The target is an SCP2 domain-containing protein from Actinomycetes.

Target sequence, possibly a single domain of the protein: MTERFEAGSEQWMSALREVVEETLKGVDVTGVQVAFYEEYLNPPAHLLAHGETTLTWHVEIGEKAVAIGPGRVADPTFWIEADYEGVLRLVRALSTDPALPEIVRDLETKGRLRSFGDRSKLPPRIAAALVTMHDEIAKRTK

Starting minibinder: MSEEEEFERLYALAREILAEDPEFRELRERVQRIYFGAKIAPGYMEEAKEEIREILREFARKYRR

The two are predicted to dock like this:
């Protein structure tokens, strides 16, 4: 039985860190240099850090370390900008859910999800890890 | 037809072939996971297409009359 947290809460961010670290323990990161961030617009005010207007977090994956933290990262491989309320549908859906492609298309068509950067160079083993991370955090999201 | 359109059509075909019979759930879930991975990493799309084709071959070997 897995406890669930509000997306973007401190507890959710702690869960995300655990998911990222655990997932990458089994992944060969030799030669990997990937950085990305996700920026959620219009989040509930209680989720915002002092002085911030968006809920933003980043992940950096490299040979020496994995980092996750608040805010954007410089020179990201890719990044995502999404409406908080809209993106919850995506964050909660497992990769095996047949509705997931429709959720993404709907959000993109309505301008509630936008993707930037270049994911074409992500190694397959990193792409697989990102799918695993997605599913594991979905299980921990309210 | 672009590579993306071809991939989307292959995915749609796999969805149709592996329709909602509970017996095919494991194969459907593998296809769904591959699809999501290829959307995350488009450079993997050609390999993802071959993986979906292999799943469909597995289906044909096990379940086609």
């Amino acid at each position: 039985m897995t406890e669930r947290f509000e997306a973007g809460s401190e507890q959710w961010m702690s869960a995300l860190r655990e998911v990222v670290e655990e997932t990458l323990k089994g992944v060969d990161v030799t030669g990997v240099q990937v950085a990305f961030y996700e920026e959620y617009l219009n989040p509930p005010a209680h989720l915002l850090a002092h002085g911030e207007t968006t809920l933003t977090w980043h992940v950096e994956i490299g040979e020496k370390a994995v980092a996750i933290g608040p805010g954007r990262v410089a020179d990201p491989t890719f990044w995502i900008e999404a409406d908080y309320e809209g993106v919850l549908r995506l964050v909660r859906a497992l990769s095996t859910d047949p509705a997931l492609p429709e959720i993404v298309r709907d959000l993109e068509t309505k301008g509630r999800l936008r993707s930037f950067g270049d994911r074409s160079k992500l190694p397959p083993r990193i792409a697989a890890a990102l799918v695993t991370m997605h599913d594991e955090i979905a299980k921990r999201t309210k | 037809m672009s590579e993306e359109e071809e991939f989307e059509r292959l995915y749609a075909l796999a969805r149709e072939i592996l329709a909602e019979d509970p017996e095919f759930r494991e194969l459907r879930e593998r296809v769904q996971r591959i699809y999501f991975g290829a959307k995350i990493a488009p450079g993997y799309m050609e390999e993802a297409k071959e993986e979906i084709r292999e799943i469909l071959r597995e289906f044909a070997r096990k379940y086609r009359r």

Every structure and binding effect described here was computed, and none was measured.

The first variant carried Phe36Asp, in the binder's second helix. The starting design could not be placed on the target with confidence, so Phe36 had no known partners. The variant was a poorer predicted binder, and the starting design was kept. With neither version reliably docked, there were no contacts to explain the difference.

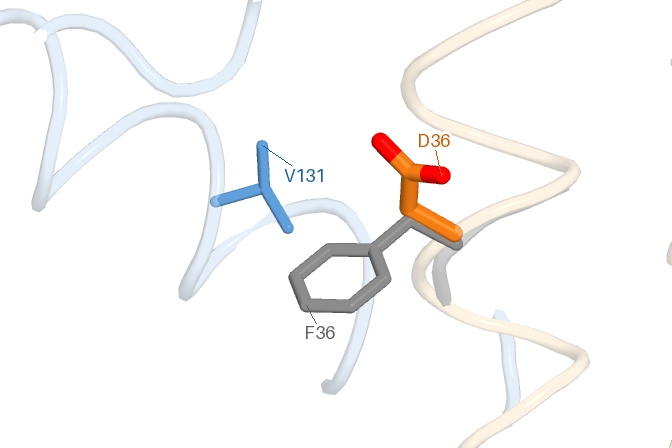
Phe36Asp near target Val131, with the old side chain in gray, the new one in orange and the target in blue. Dashes in these pictures mark polar contacts in a single prediction; the description keeps to bonds found in a majority of the models.

Tyr11Phe removed a hydroxyl from a ring in the first helix, whose contacts were likewise unknown. This gave a better predicted binder, which became the working design. The complex now had a credible arrangement, with Phe11 resting against the target's Pro101. Aromatic rings pack well on proline, and this spot may suit a ring that has no polar group to satisfy.

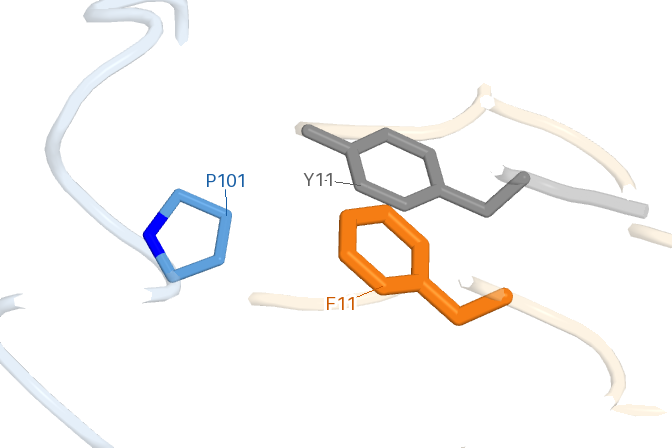
Tyr11Phe beside Pro101 of the target.

Next came Phe36Gln. In the working design, Phe36 sat among the target's Leu90, Ser95, Leu100, Val131 and His134. The variant was a far poorer predicted binder and no longer settled into a reliable position. The patch is largely hydrophobic, and a flexible, polar amide was probably a poor replacement for the broad ring that had covered it.

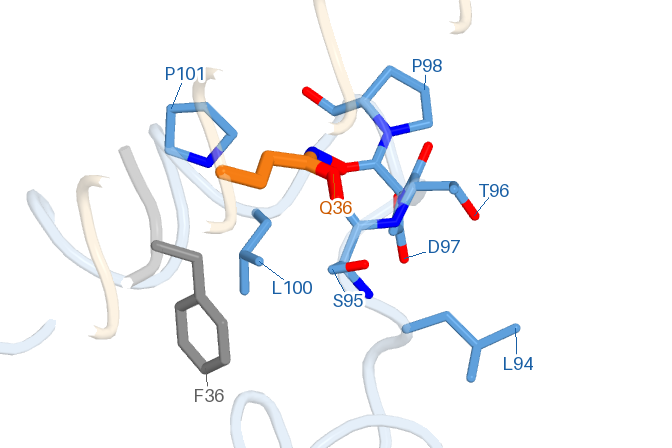
Phe36Gln with the target's Leu94 to Pro98, Leu100 and Pro101.

Arg15Asp reversed a charge in the first helix, where Arg15 formed a salt bridge with the target's Glu102. The result was a poorer predicted binder whose placement was uncertain. Aspartate cannot make that bridge, and it would likely be repelled by the glutamate that arginine attracted.

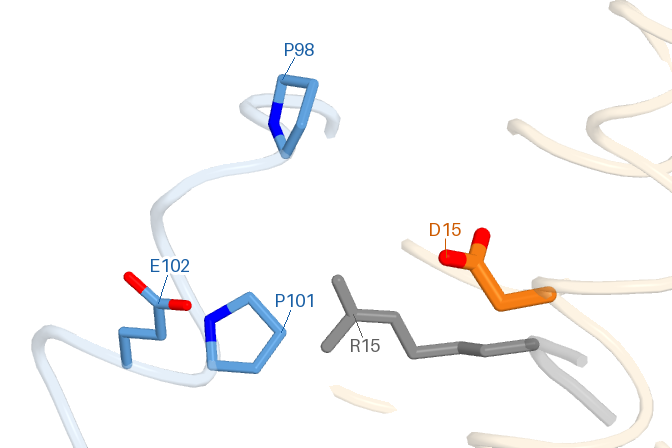
Arg15Asp near target Pro98, Pro101 and Glu102.

In the third helix, Glu51Trp put a large aromatic side chain where glutamate had only grazed the target's Pro124. The variant was neither a better nor a poorer predicted binder to any clear degree, and Glu51 stayed. Tryptophan made equally little contact with Pro124, which suggests that this position was too peripheral for extra bulk to add useful packing.

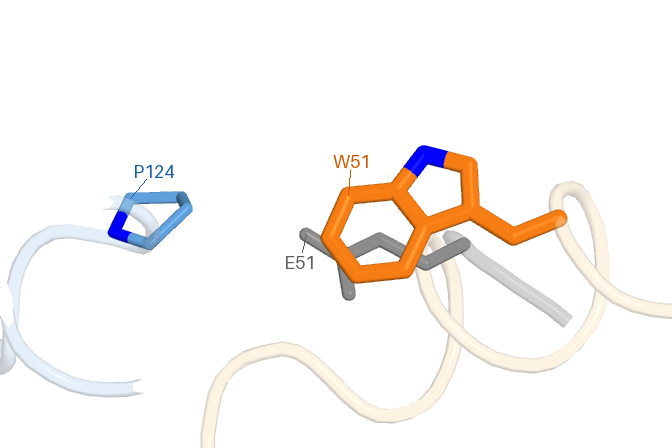
Glu51Trp and the target's Pro124.

Phe11Ile swapped the ring lying on the target's Pro101 for a branched aliphatic side chain. It made for a poorer predicted binder, with no dependable docking. Isoleucine is hydrophobic too, but it is shorter and lacks a flat face. Taken with the earlier tyrosine, this suggested that position 11 favored a ring, and an entirely nonpolar one.

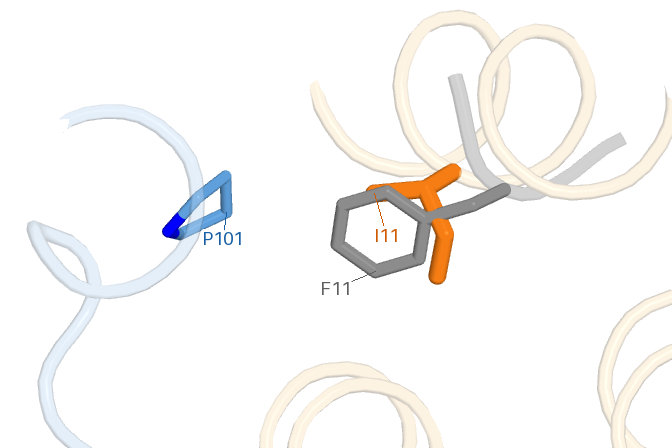
Phe11Ile next to Pro101 of the target.

Tyr35Met/Pro42Val changed two binder residues together. Tyr35, in the second helix, leaned on the target's Pro101, while Pro42, at the start of the third, met the target's Phe78. The pair produced a much poorer predicted binder that could not be confidently positioned. Each substitution removed a contact between a proline and an aromatic ring, and losing Pro42 may also have loosened the turn between the helices. The blame could not be assigned to either one.

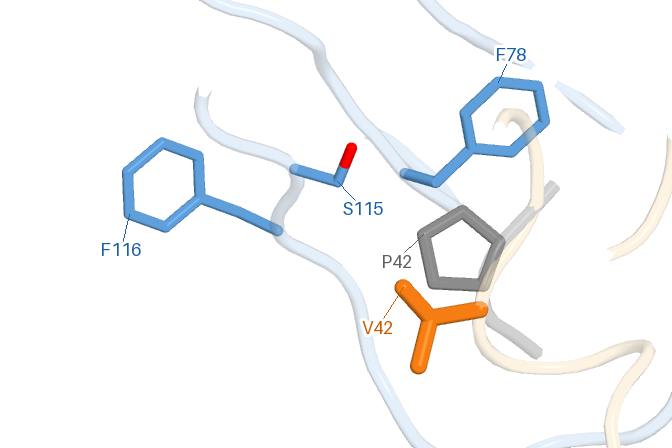
Pro42Val, one substitution of the pair, with target Phe78, Ser115 and Phe116.

Gln32Phe replaced a second-helix residue that hydrogen-bonded to the backbone of the target's Ser95, Thr96 and Asp97. As a predicted binder, the variant was about level with the working design, and it was not adopted. Phe32 packed against Thr96, Pro98 and Pro101, and the binder's Arg33 picked up a hydrogen bond to the target's Thr132. These gains may have roughly paid for the lost backbone bonds.

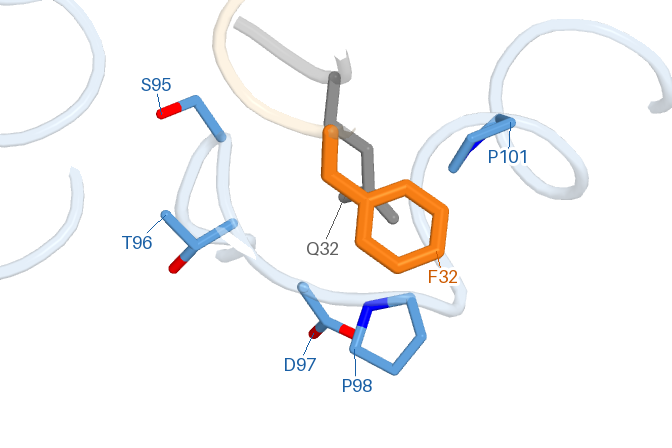
Gln32Phe beside the target's Ser95 to Pro98 and Pro101.

Gly43Asp added a charged side chain near the start of the third helix, where glycine brushed the target's loop from Asp118 to Leu122. This variant was a poorer predicted binder, and its position on the target became unclear. A side chain may have crowded the close approach to the loop, and the nearby Asp118 could have made a negative charge less welcome still.

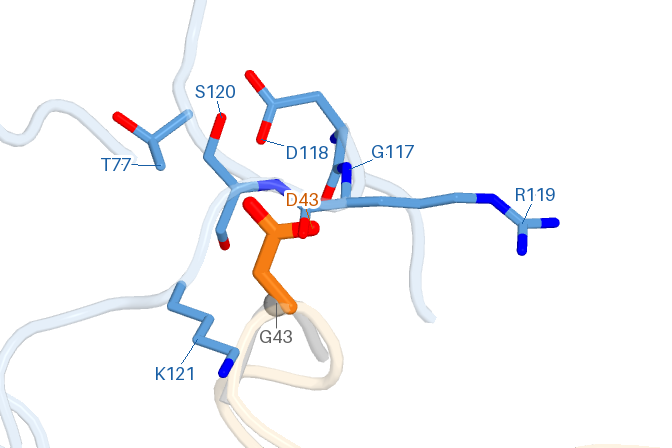
Gly43Asp near target Thr77 and Gly117 to Lys121.

The next variant combined Ile40Met/Tyr63Ala. Ile40, at the end of the second helix, lay against the target's Leu130 and Val131, whereas Tyr63, near the binder's C-terminus, had no consistent contact with the target. Together they gave a far better predicted binder, and both entered the working design.

Met40 kept the same hydrophobic partners, and Ala63 stayed clear of the target. Elsewhere, the binder's Arg33 hydrogen-bonded to Thr132, and the backbone of its Lys39 to Ser115. Less favorably, binder Ala41 left Leu122, and binder Glu8 came close to the like-charged Glu108. Flexible, unbranched methionine may have let the helix seat more comfortably, but Ala63 could have acted through the binder's own fold, and neither substitution was tested alone.

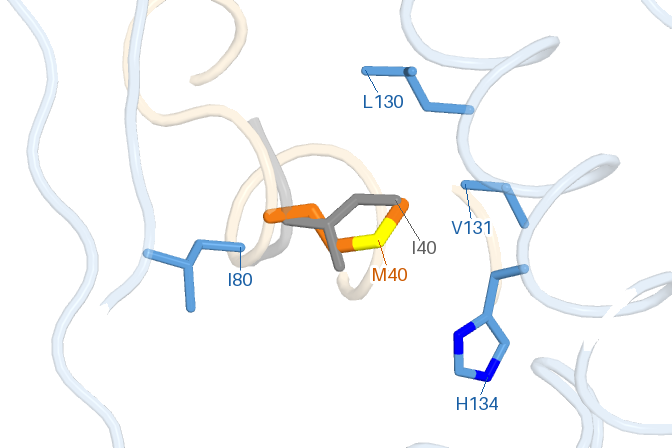
Ile40Met, one substitution of the pair, among target Ile80, Leu130, Val131 and His134.

Glu51Asp shortened the side chain that skimmed the target's Pro124 while keeping its charge. The variant proved a far poorer predicted binder. Asp51 made no lasting target contact, and other interactions disappeared: binder Gln32 on Pro101, binder Pro42 on Phe78, and a backbone hydrogen bond between binder Gly43 and Leu122. The faint contact at position 51 does not explain so large an effect, especially as tryptophan had been tolerated earlier. Aspartate is less comfortable in helices than either glutamate or tryptophan, so it may have unsettled the binder itself.

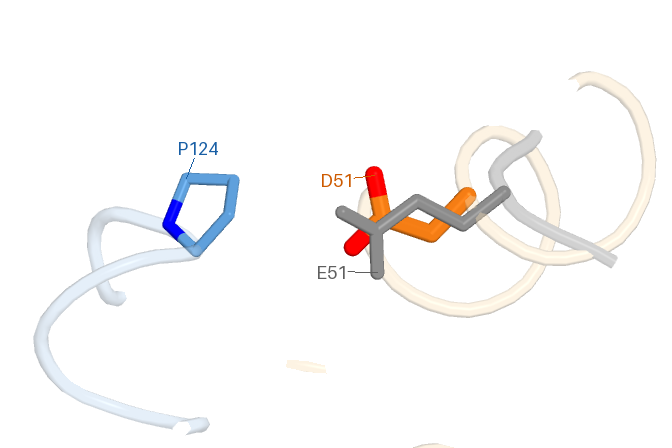
Glu51Asp with Pro124 of the target.

Glu29Leu/Gln32Gly altered neighboring turns of the second helix. Glu29 packed against the target's Thr96, and Gln32 both bonded to the backbone of Ser95, Thr96 and Asp97 and touched Thr96 and Pro101. A much poorer predicted binder resulted, with no trustworthy docked arrangement. Glycine offers neither glutamine's hydrogen bonds nor the packing that phenylalanine had supplied, and it tends to weaken helices. That is a plausible cause, though Leu29 may have contributed.

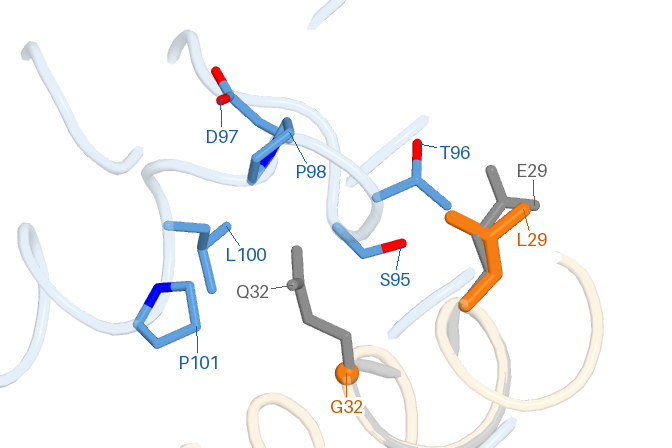
Glu29Leu/Gln32Gly facing the target's Ser95 to Pro98, Leu100 and Pro101.

Phe36Tyr/Glu47Gln paired two conservative substitutions. Phe36 was by now nestled against the target's Leu90, Leu100, Val104, Val131 and His134, and Glu47, in the third helix, rested on Pro124. This variant was a far poorer predicted binder.

Tyr36 hydrogen-bonded to His134 and touched Ser95 but lost Val131, while Gln47 stayed on Pro124. The binder's Ala41 and Pro42 both came off Phe78, with Ala41 moving onto Leu122, and its Gln32 lost the bond to Ser95. Accommodating a hydroxyl in a hydrophobic patch may have nudged the binder out of place, although the loss of charge at position 47 could not be ruled out.

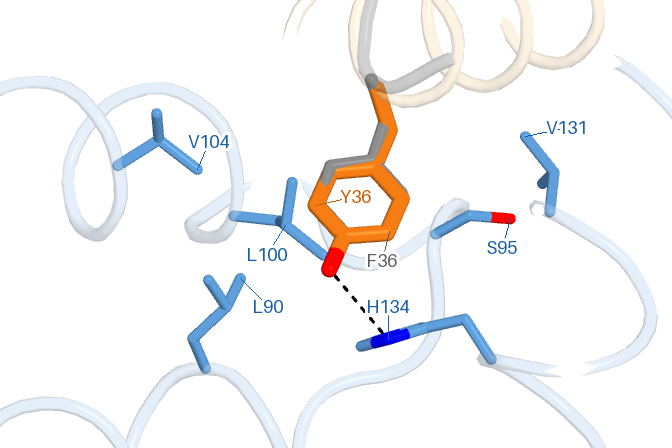
Phe36Tyr, one substitution of the pair, among target Leu90, Ser95, Leu100, Val104, Val131 and His134.

Gln32Phe was then tried in the design carrying Met40 and Ala63, where Gln32 still bonded to the target's backbone from Ser95 to Asp97 and packed on Thr96 and Pro101. This time it yielded a far poorer predicted binder.

Phe32 reached Pro98 and Pro101 but not Thr96. The bond from binder Arg33 to Thr132, which this same substitution had earlier gained, was now lost. Moving the binder's Glu4 and Glu8 away from the target's Glu108 evidently did not compensate. The ring seemed able to stand in for glutamine only when other contacts made up the difference, so a neutral result in one design did not transfer to another.

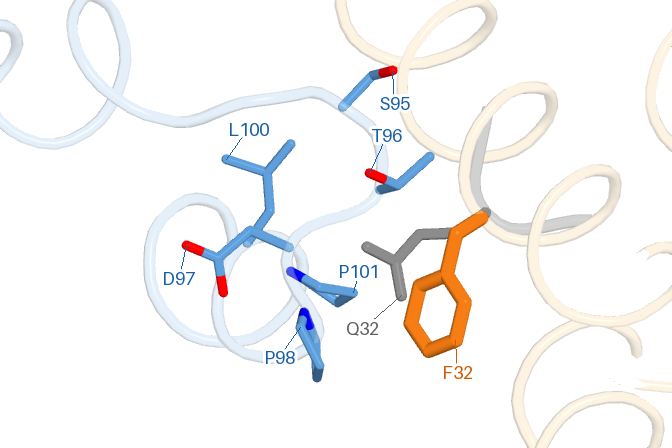
Gln32Phe alongside target Ser95 to Pro98, Leu100 and Pro101.

Gly43Tyr placed a large ring at a glycine that now made a backbone-to-backbone hydrogen bond with the target's Leu122. The outcome was a much poorer predicted binder. Tyr43 packed on Ala127 instead, and the interface rearranged. Binder Met40 gained Leu90 and Leu113, and Pro42 gained Arg119, but Phe36 lost Leu90, and both Lys39 and Pro42 lost Ser115. As with aspartate, the likely problem was a side chain where the two backbones needed to come close.

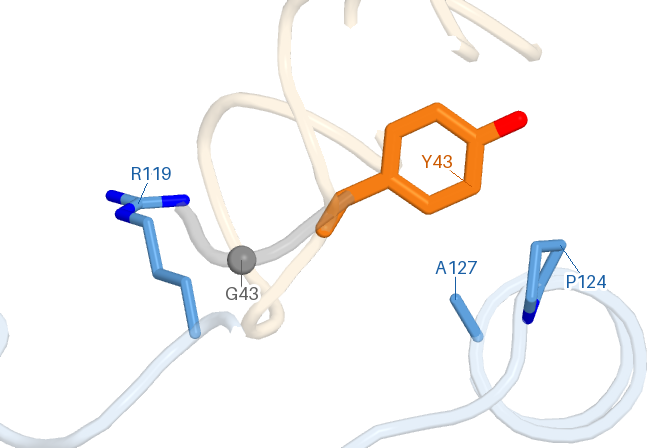
Gly43Tyr near the target's Arg119, Pro124 and Ala127.

Gly37Ile added a branched side chain in the second helix, where glycine made only glancing contact with the target's Val131. It gave a far better predicted binder and became the working design.

Ile37 packed against Pro124 and Ala128, and the binder shifted on the target. Its Arg15 gained a hydrogen bond to the backbone of Pro98, Phe36 reached Pro101, and the backbone of Lys39 bonded to Arg119. Binder Gln32 gave up its bond to Thr96, while Glu4 and Glu8 moved away from the target's Glu108. Isoleucine probably filled space that glycine had left empty over a nonpolar surface, and may have steadied the helix as well.

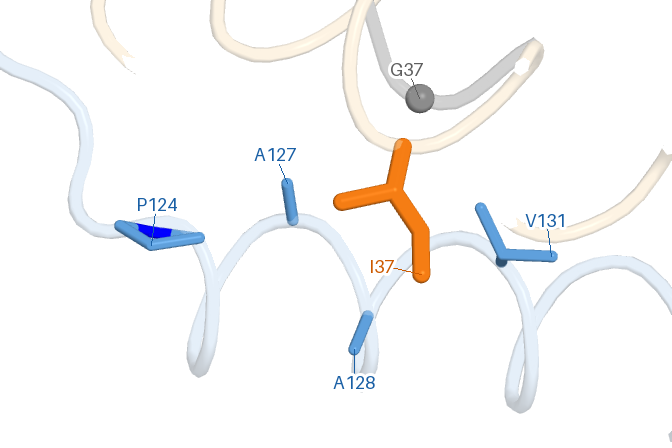
Gly37Ile with target Pro124, Ala127, Ala128 and Val131.

Ile37Met exchanged that side chain on the target's Pro124 and Ala128 for a longer, unbranched one. The variant was a far poorer predicted binder, so Ile37 stayed. Met37 lay on Ala127, Ala128 and Val131, missing Pro124. Binder Arg33 and Phe36 gained contact with Val131, and Tyr35 with Pro101, but Phe36 left Pro101 and Met40 lost Leu122 and Ala127. Isoleucine's compact shape seemed to matter, since methionine's reach may have displaced its neighbor at position 40.

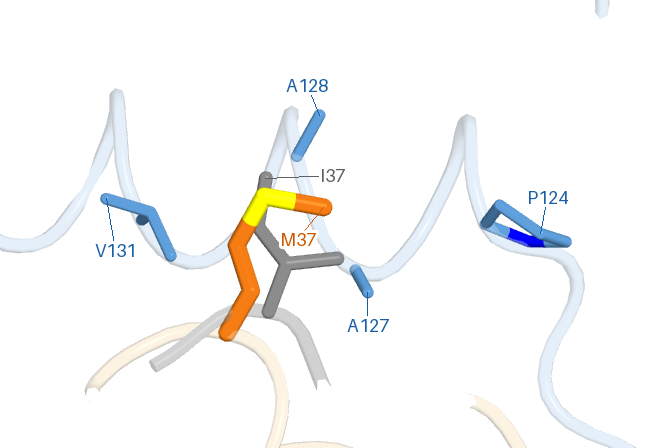
Ile37Met against the target's Pro124, Ala127, Ala128 and Val131.

The best design overall carried Tyr11Phe/Gly37Ile/Ile40Met/Tyr63Ala. It was a far better predicted binder than the starting design, with a confidently modelled interface.

Final sequence: MSEEEEFERLFALAREILAEDPEFRELRERVQRIYFIAKMAPGYMEEAKEEIREILREFARKARR

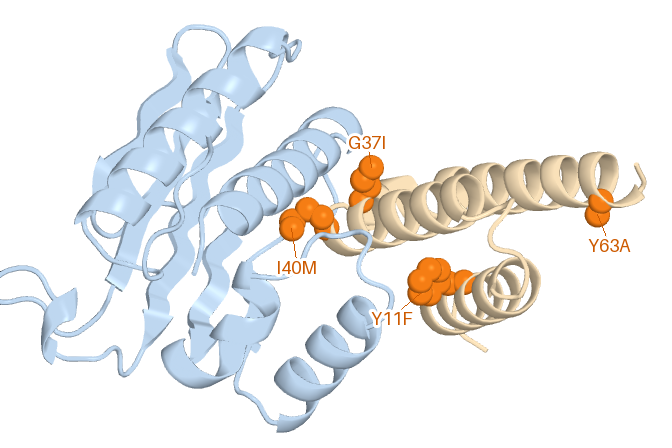
The final complex, with the target in pale blue, the binder in pale orange and the side chains that differ from the start as orange spheres.

The predictions favored a binder that presented well-fitted nonpolar side chains, mostly from its second helix. Phe36 covered the target's Ser95, Leu100 and Pro101, compact Ile37 sat on Pro124 and Ala128, and Met40 reached Phe78, Arg119, Leu122, Ala127 and Leu130, though its benefit was never separated from that of Ala63. From the first helix, position 11 did best with an unsubstituted aromatic ring against Pro101. Binder Ala41, Pro42 and Tyr44 extended the packing to Leu122, Arg119 and Pro124, respectively.

Around this core, the predictions favored polar groups with specific partners. Binder Arg15 paired with Glu102 and the backbone of Pro98, Gln32 with the backbone of Ser95 and Asp97, and Arg33 with Thr132 and the backbone of Ala128. The backbones of binder Lys39 and Met40 both bonded to Arg119.

The changes to avoid, by these predictions, were polar replacements for Phe36, a negative charge at position 15, side chains in place of Gly43, aspartate at position 51 and the loss of glutamine at position 32. Hydrophobicity alone was not enough either: isoleucine did not replace the ring at position 11, nor methionine the branched side chain at position 37.